The target is a response regulatory domain-containing protein from Cytophagales: MRKLKGVLLIDDNETSNFLNHRLLNRMEITENIRVFSNGQYALDYLHKLNREDYDQADPTYFKPDLILLDVNMPMLDGFEFLEIYHQELSHDLKQGTVVAMLSTSSHPQDTIRAAAFAAPYIVKPLTADKVNQLLTEKFAIS

The starting design is a 70-residue minibinder: MSKSTRQEMFNVAMKYLEFRAIKNGEDVEALVRFQAGQVRDMTDKEILSLYLLIQRNIAQDPELRAHMAQ

Here is the predicted structure of the unmutated complex.
């Protein structure tokens, strides 16, 4: 079955976000999806969640179960995002959230860096099989 | 929409995705094969939305514009 309560998609590429958002919706694996084209905007959103500085009735605010994070982004790349995420957000907000990184290559240095954060590392394209594998491995969903 | 218009939007989407895969150093054949299925399954509204998004990118990127003209 389902269900993640929420997924964040963080990628500066509009077409990647469009295709991945569509993929996740068609797979029906989550109730909510929020898309960010900028890592700082995503961090700002997470800080609002952390501080409870948002309208509790606003359905676009939810604690994510999964963050799909692109590695190569301008201004704040995926690893910089991941460092800030772990340093600045509370344990309560991060508990139960998986941050999986999306990249164009499986370069060993990047996979090792991701593993140091316990972050799954997925080589693009994001496919239904890769999403299902992630759900099985990290959420015990089949 | 007409089948010929939809086919044109599909062809534009595929050529754009090829450009993105090349630019990003991705596996062009694997990406295009999977994403062709995604685009083929789109509703008319979805493929139009993708098409319009691609047209905005073409307007902003001379290299992409040159690729699309090939």

The site combines a helical stretch of the target, carrying E14, T15, F18, L19 and R22, with loop residues that include N13, T104 and K124 through T127. All three binder helices contribute to the interface. Every structure and outcome here is computed rather than measured, with each effect judged by comparing predicted interfaces. Each design is built on the current lead, which at first is the starting design.

Q: The binder's M42, in the loop between helices 2 and 3, rests against the target's F18 and R22. What does M42N do?

A: This design is expected to be a much weaker binder, and it is set aside. No reliable complex is predicted. Methionine probably gives the aromatic ring and the arginine's long stem a flexible, nonpolar cover that a short, polar asparagine cannot supply.

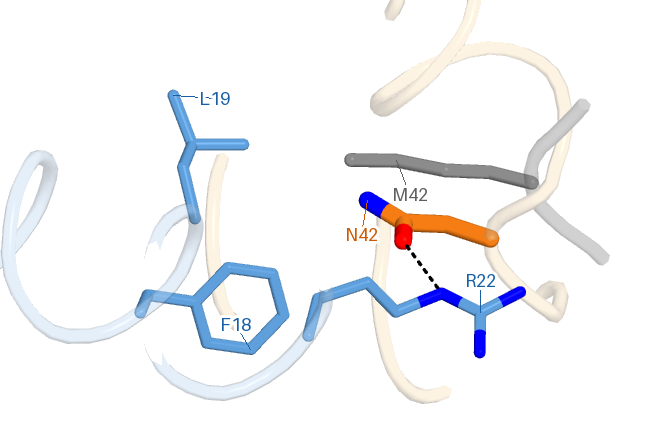
M42N beside the target's F18, L19 and R22, with the old side chain gray, the new one orange and target residues blue. These views use one predicted model apiece and draw its polar contacts as dashes; the text follows the consensus of the predictions, so the two can differ.

Q: The binder's R20, on helix 1, only grazes the target's N13. What if R20L is paired with M42G, at the loop position facing F18 and R22?

A: Again the prediction is a much weaker binder with no dependable placement, so the starting design stays. Losing the methionine side chain is a plausible cause, though the two substitutions cannot be separated here.

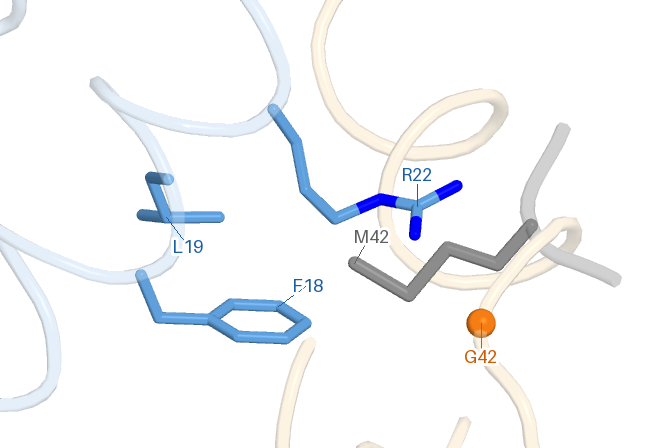
M42G with the target's F18, L19 and R22.

Q: On binder helix 3, L53 lies against the target's E14 and T15. How does L53S fare?

A: It is expected to bind much more weakly and is dropped. The binder's position on the target becomes uncertain. Serine is small and polar, and likely leaves unfilled the space that leucine occupies against the target helix.

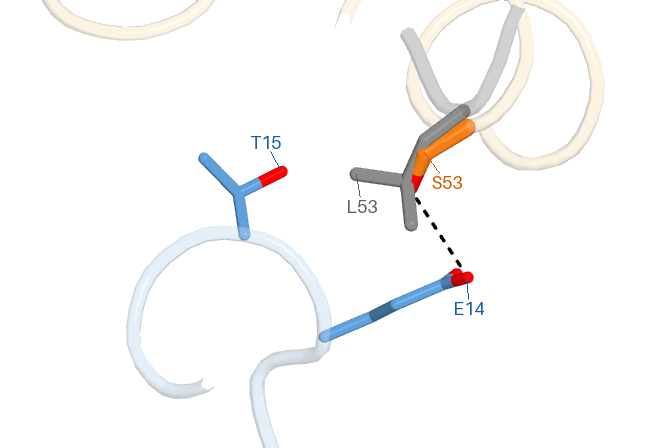
L53S with the target's E14 and T15.

Q: One turn along helix 3, the binder's N57 is at the edge of contact with the target's E14 and T15. What comes of N57Q?

A: This design is expected to be a stronger binder and becomes the current lead. Q57 hydrogen-bonds to the target's N13 and T15, suggesting that an extra methylene brings the amide within reach. Elsewhere in the binder, Q38 gains hydrogen bonds to the target's R22 and L19 backbone, L53 meets F18, and Q35 loses contact with L19.

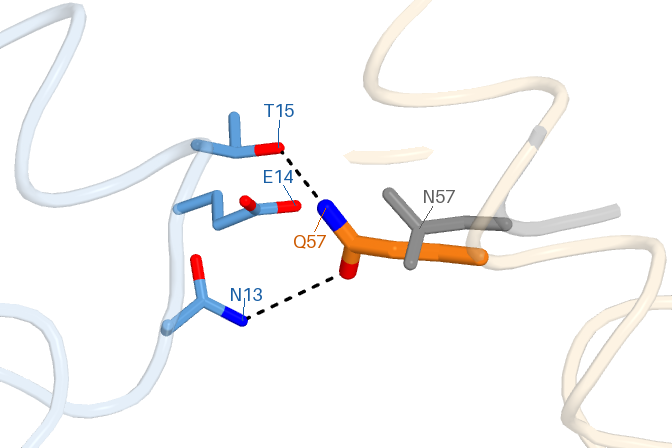
N57Q with the target's N13, E14 and T15.

Q: The binder's F34, on helix 2, sits against the target's T127, while M42 covers F18 and R22. What happens with F34Q and M42D together?

A: A much weaker binder is expected, and neither substitution is kept. The modelled arrangement is too uncertain to read contacts from. Aspartate probably suits the F18 surface poorly, as asparagine seems to, but losing the ring at position 34 may also matter.

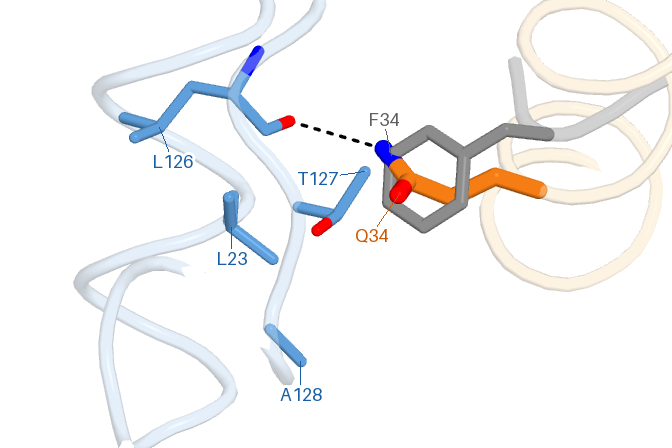
F34Q with the target's L23, L126, T127 and A128.

Q: On binder helix 2, Q38 hydrogen-bonds to the target's R22 and L19 backbone and touches L23. The backbones of Q38 and the binder's D41 also bond to R22. What about Q38D with D41K?

A: The pair is expected to make a much weaker binder and is discarded. Both new residues merely brush R22, and the hydrogen bonds are gone. Lysine may be repelled by the arginine, or aspartate may sit poorly near the target's leucines; either could be responsible.

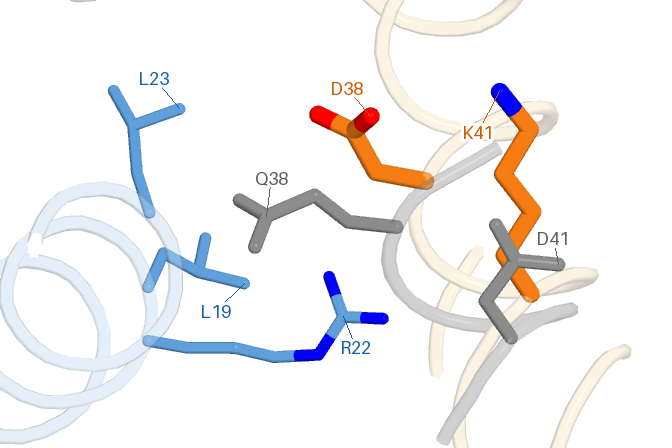
Q38D and D41K with the target's L19, R22 and L23.

Q: The binder's E46, on helix 3, lies along the target's R22 and forms a salt bridge with it. What does E46K bring?

A: Predicted binding is much weaker, so E46 stays. No trustworthy complex emerges. The likely reason is that an attraction between opposite charges gives way to repulsion between positive ones.

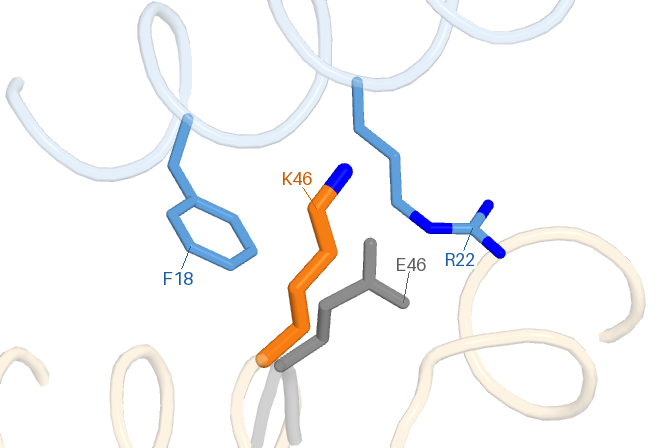
E46K laid onto the earlier design's pose, with the target's F18 and R22.

Q: The binder's E26, in the loop after helix 1, touches the target's T104 and K124, and L53 now touches E14 and F18. How do E26M and L53I compare?

A: Together they are expected to give a stronger binder, and both enter the current lead. M26 rests against K124, while I53 spans the target's E14, T15 and F18. The binder's Q38 loses its side-chain hydrogen bonds to R22 and the L19 backbone. Branched isoleucine may fit the target helix better, and methionine may suit the lysine's nonpolar stem, but neither can be credited alone.

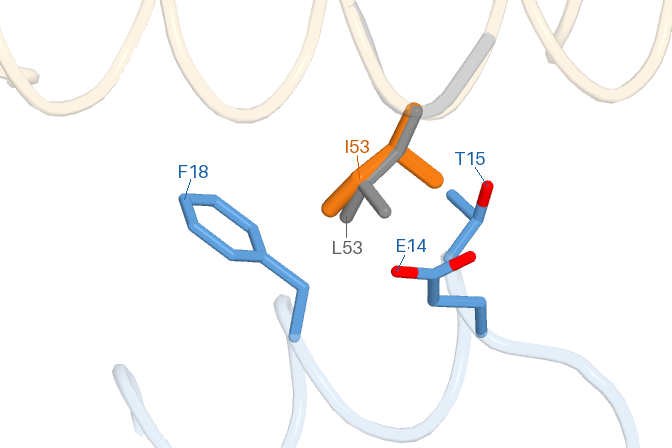
L53I with the target's E14, T15 and F18.

Q: On binder helix 2, F34 now contacts the target's P125 and T127, and the D41 backbone bonds to R22. What follows from F34H with D41E?

A: The design is expected to bind about equally well, and the current lead stands. H34 keeps both loop contacts. E41 keeps the backbone bond and adds a salt bridge to the target's R26. That bridge may be worth little, or histidine may offset its benefit.

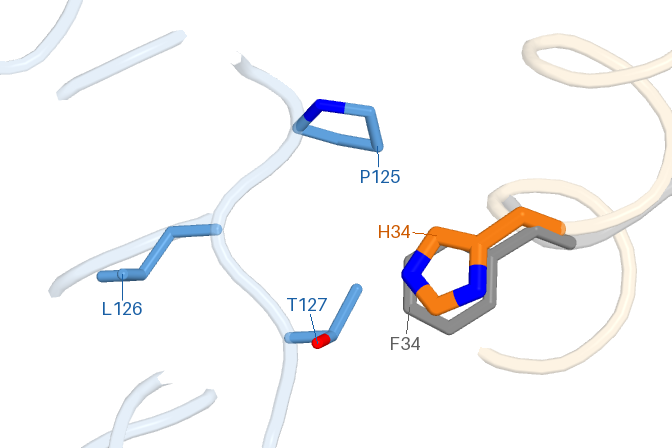
F34H with the target's P125, L126 and T127.

Q: In the current lead, R20 on helix 1 hydrogen-bonds to the target's N13 and sits near the like charge of K124, while E46 pairs with R22. What do R20Q and E46K do together?

A: They are expected to yield a much weaker binder and are not carried forward. The binder cannot be placed with confidence. E46K behaves this way alone, so charge reversal is probably enough to explain it, and removing a positive charge near K124 does not compensate.

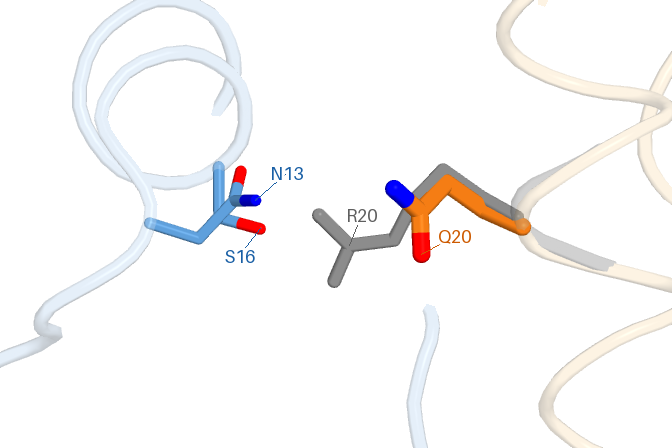
R20Q laid onto the earlier design's pose, with the target's N13 and S16.

Q: Suppose the binder's E46, the salt-bridge partner of the target's R22, becomes nonpolar. How does E46L do?

A: This too is expected to be a much weaker binder, and glutamate is retained. L46 settles against the target's F18, but the salt bridge is lost. The nonpolar contact apparently cannot replace a charged partner for R22.

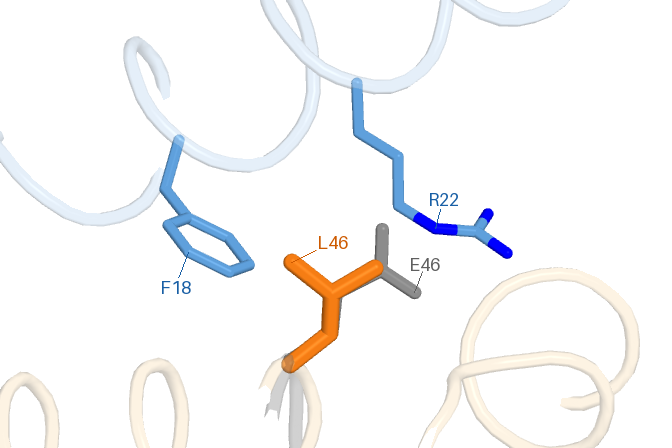
E46L with the target's F18 and R22.

Q: Back on binder helix 2, F34 lies against the target's P125 and T127, and Q38 bonds to R22 through its backbone. What is the effect of F34Y with Q38V?

A: A stronger binder is expected, and this design becomes the current lead. Y34 keeps the same loop partners, while V38 only skims the target's L19 and R22. These contacts do not explain the gain, and either substitution could be its source.

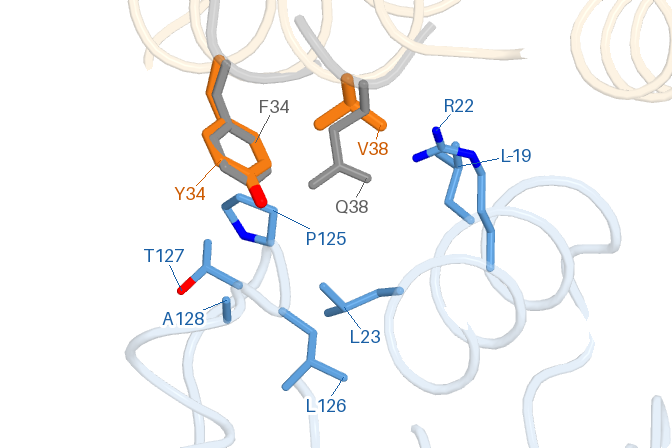
F34Y and Q38V with target residues including L19, R22, P125 and T127.

Q: The binder's D41, at the end of helix 2, still makes a backbone hydrogen bond to the target's R22. What does D41N change?

A: Predicted binding is essentially unchanged, and D41 stays. N41 makes the same bond. Because that bond uses the main chain, the negative side chain is probably dispensable.

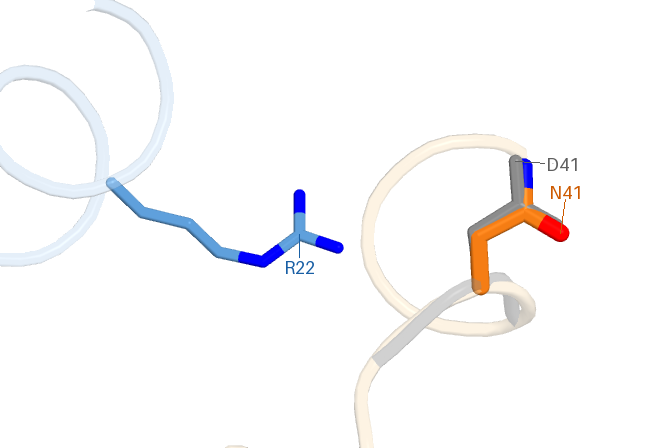
D41N with the target's R22.

Q: The binder's E46 both lies against the target's R22 and pairs with its charge. Where does E46Q land?

A: It is expected to be a weaker binder and is not kept, although the loss is smaller than with lysine or leucine. Q46 still touches R22 and hydrogen-bonds to it, while the binder's M26 loses contact with the target's K124. A neutral hydrogen bond seems to replace only part of what the salt bridge provides.

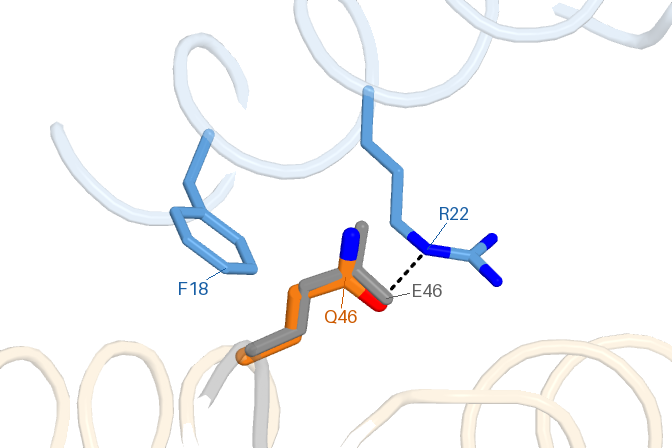
E46Q with the target's F18 and R22.

Q: The binder's R20 now rests against the target's N13, and I53 covers E14, T15 and F18. What if R20L is combined with I53R?

A: The result is expected to be a much weaker binder, leaving the current lead in place. L20 scarcely reaches N13, R53 keeps only F18, and the binder's Y16 loses its hydrogen bond to T15. A long, charged arginine may fit poorly where isoleucine sits, though R20L could share the cost.

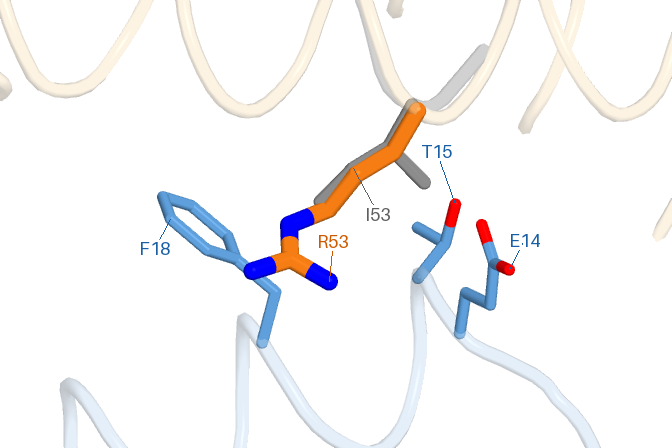
I53R with the target's E14, T15 and F18.

Q: On binder helix 3, L50 contacts the target's F18, and I54 lightly brushes T15. How do L50W and I54V fare?

A: This design is expected to bind more weakly and is set aside. W50 spreads across the target's T15, F18 and L19, V54 remains marginal, and the binder's Q57 loses its hydrogen bond to T15. The bulky indole may disturb the neighbouring fit, but its effect is not separated from that of I54V.

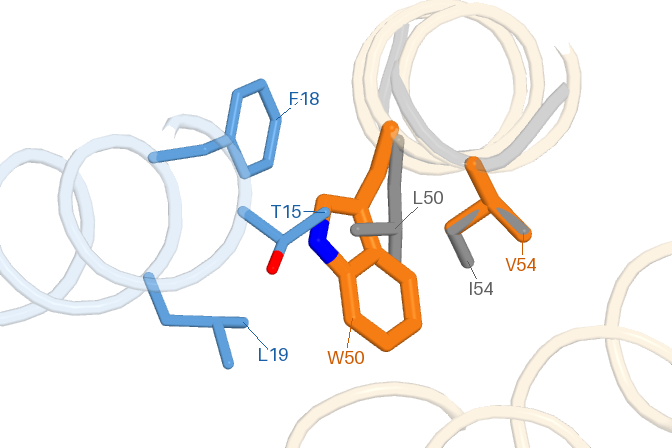
L50W and I54V with the target's T15, F18 and L19.

Q: What happens when I53H alone changes the helix 3 residue lying across the target's E14, T15 and F18?

A: A much weaker binder is predicted, so I53 stays. H53 touches E14 and F18 but no longer T15, although the binder's Q57 gains a hydrogen bond to the target's N13. Taken with the serine and arginine designs, this suggests that the position prefers a medium-sized aliphatic side chain.

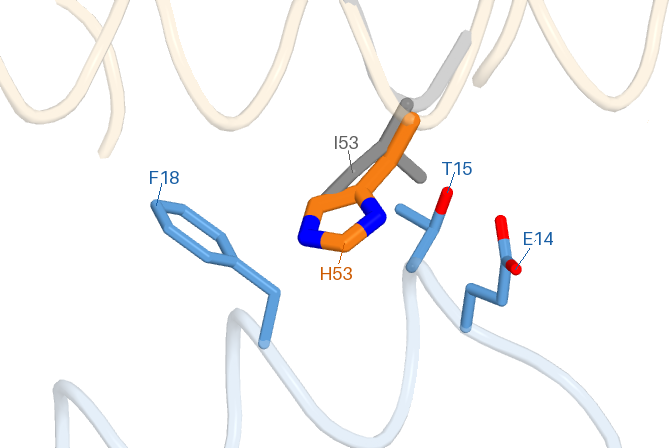
I53H with the target's E14, T15 and F18.

The best design overall carries E26M, F34Y, Q38V, L53I and N57Q: MSKSTRQEMFNVAMKYLEFRAIKNGMDVEALVRYQAGVVRDMTDKEILSLYLIIQRQIAQDPELRAHMAQ

It is expected to be a much stronger binder than the starting design, and its interface is predicted with confidence.

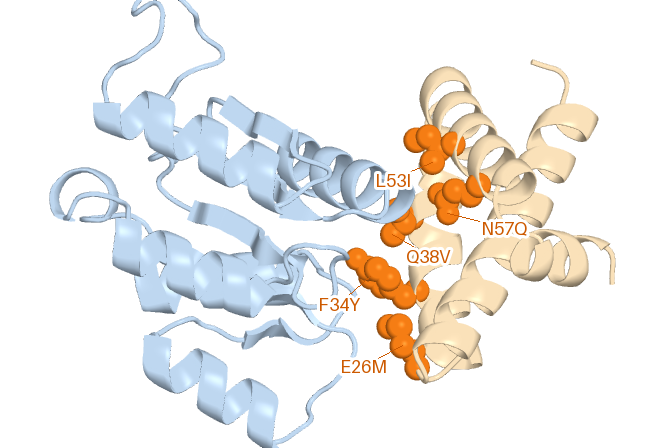
The final complex, with the target pale blue, the binder pale orange and side chains that differ from the start as orange spheres.

The predictions favor a binder that covers the target's T15 and F18 with nonpolar side chains and places polar partners around them. On the binder, that means methionine at 42, leucine at 50 and isoleucine or leucine at 53. Glutamate at 46 is the preferred partner for the target's R22, and glutamine at 57 makes a hydrogen bond to T15 that asparagine does not. The binder's Y16 and R56 also engage the target's T15 and E14, respectively, though neither is varied here.

At the edges, the favored design sets the binder's Y34 against the target's P125 and T127, M26 against T104 and K124, and V38 near L19. Each arrives alongside another substitution, so their individual value is uncertain. Binder position 41 works through its backbone and accepts asparagine as readily as aspartate.

The predictions argue against small or polar residues at binder positions 42 and 53, against removing or reversing the negative charge at 46, and, more tentatively, against a bulky ring at 50 or the pairing of aspartate at 38 with lysine at 41.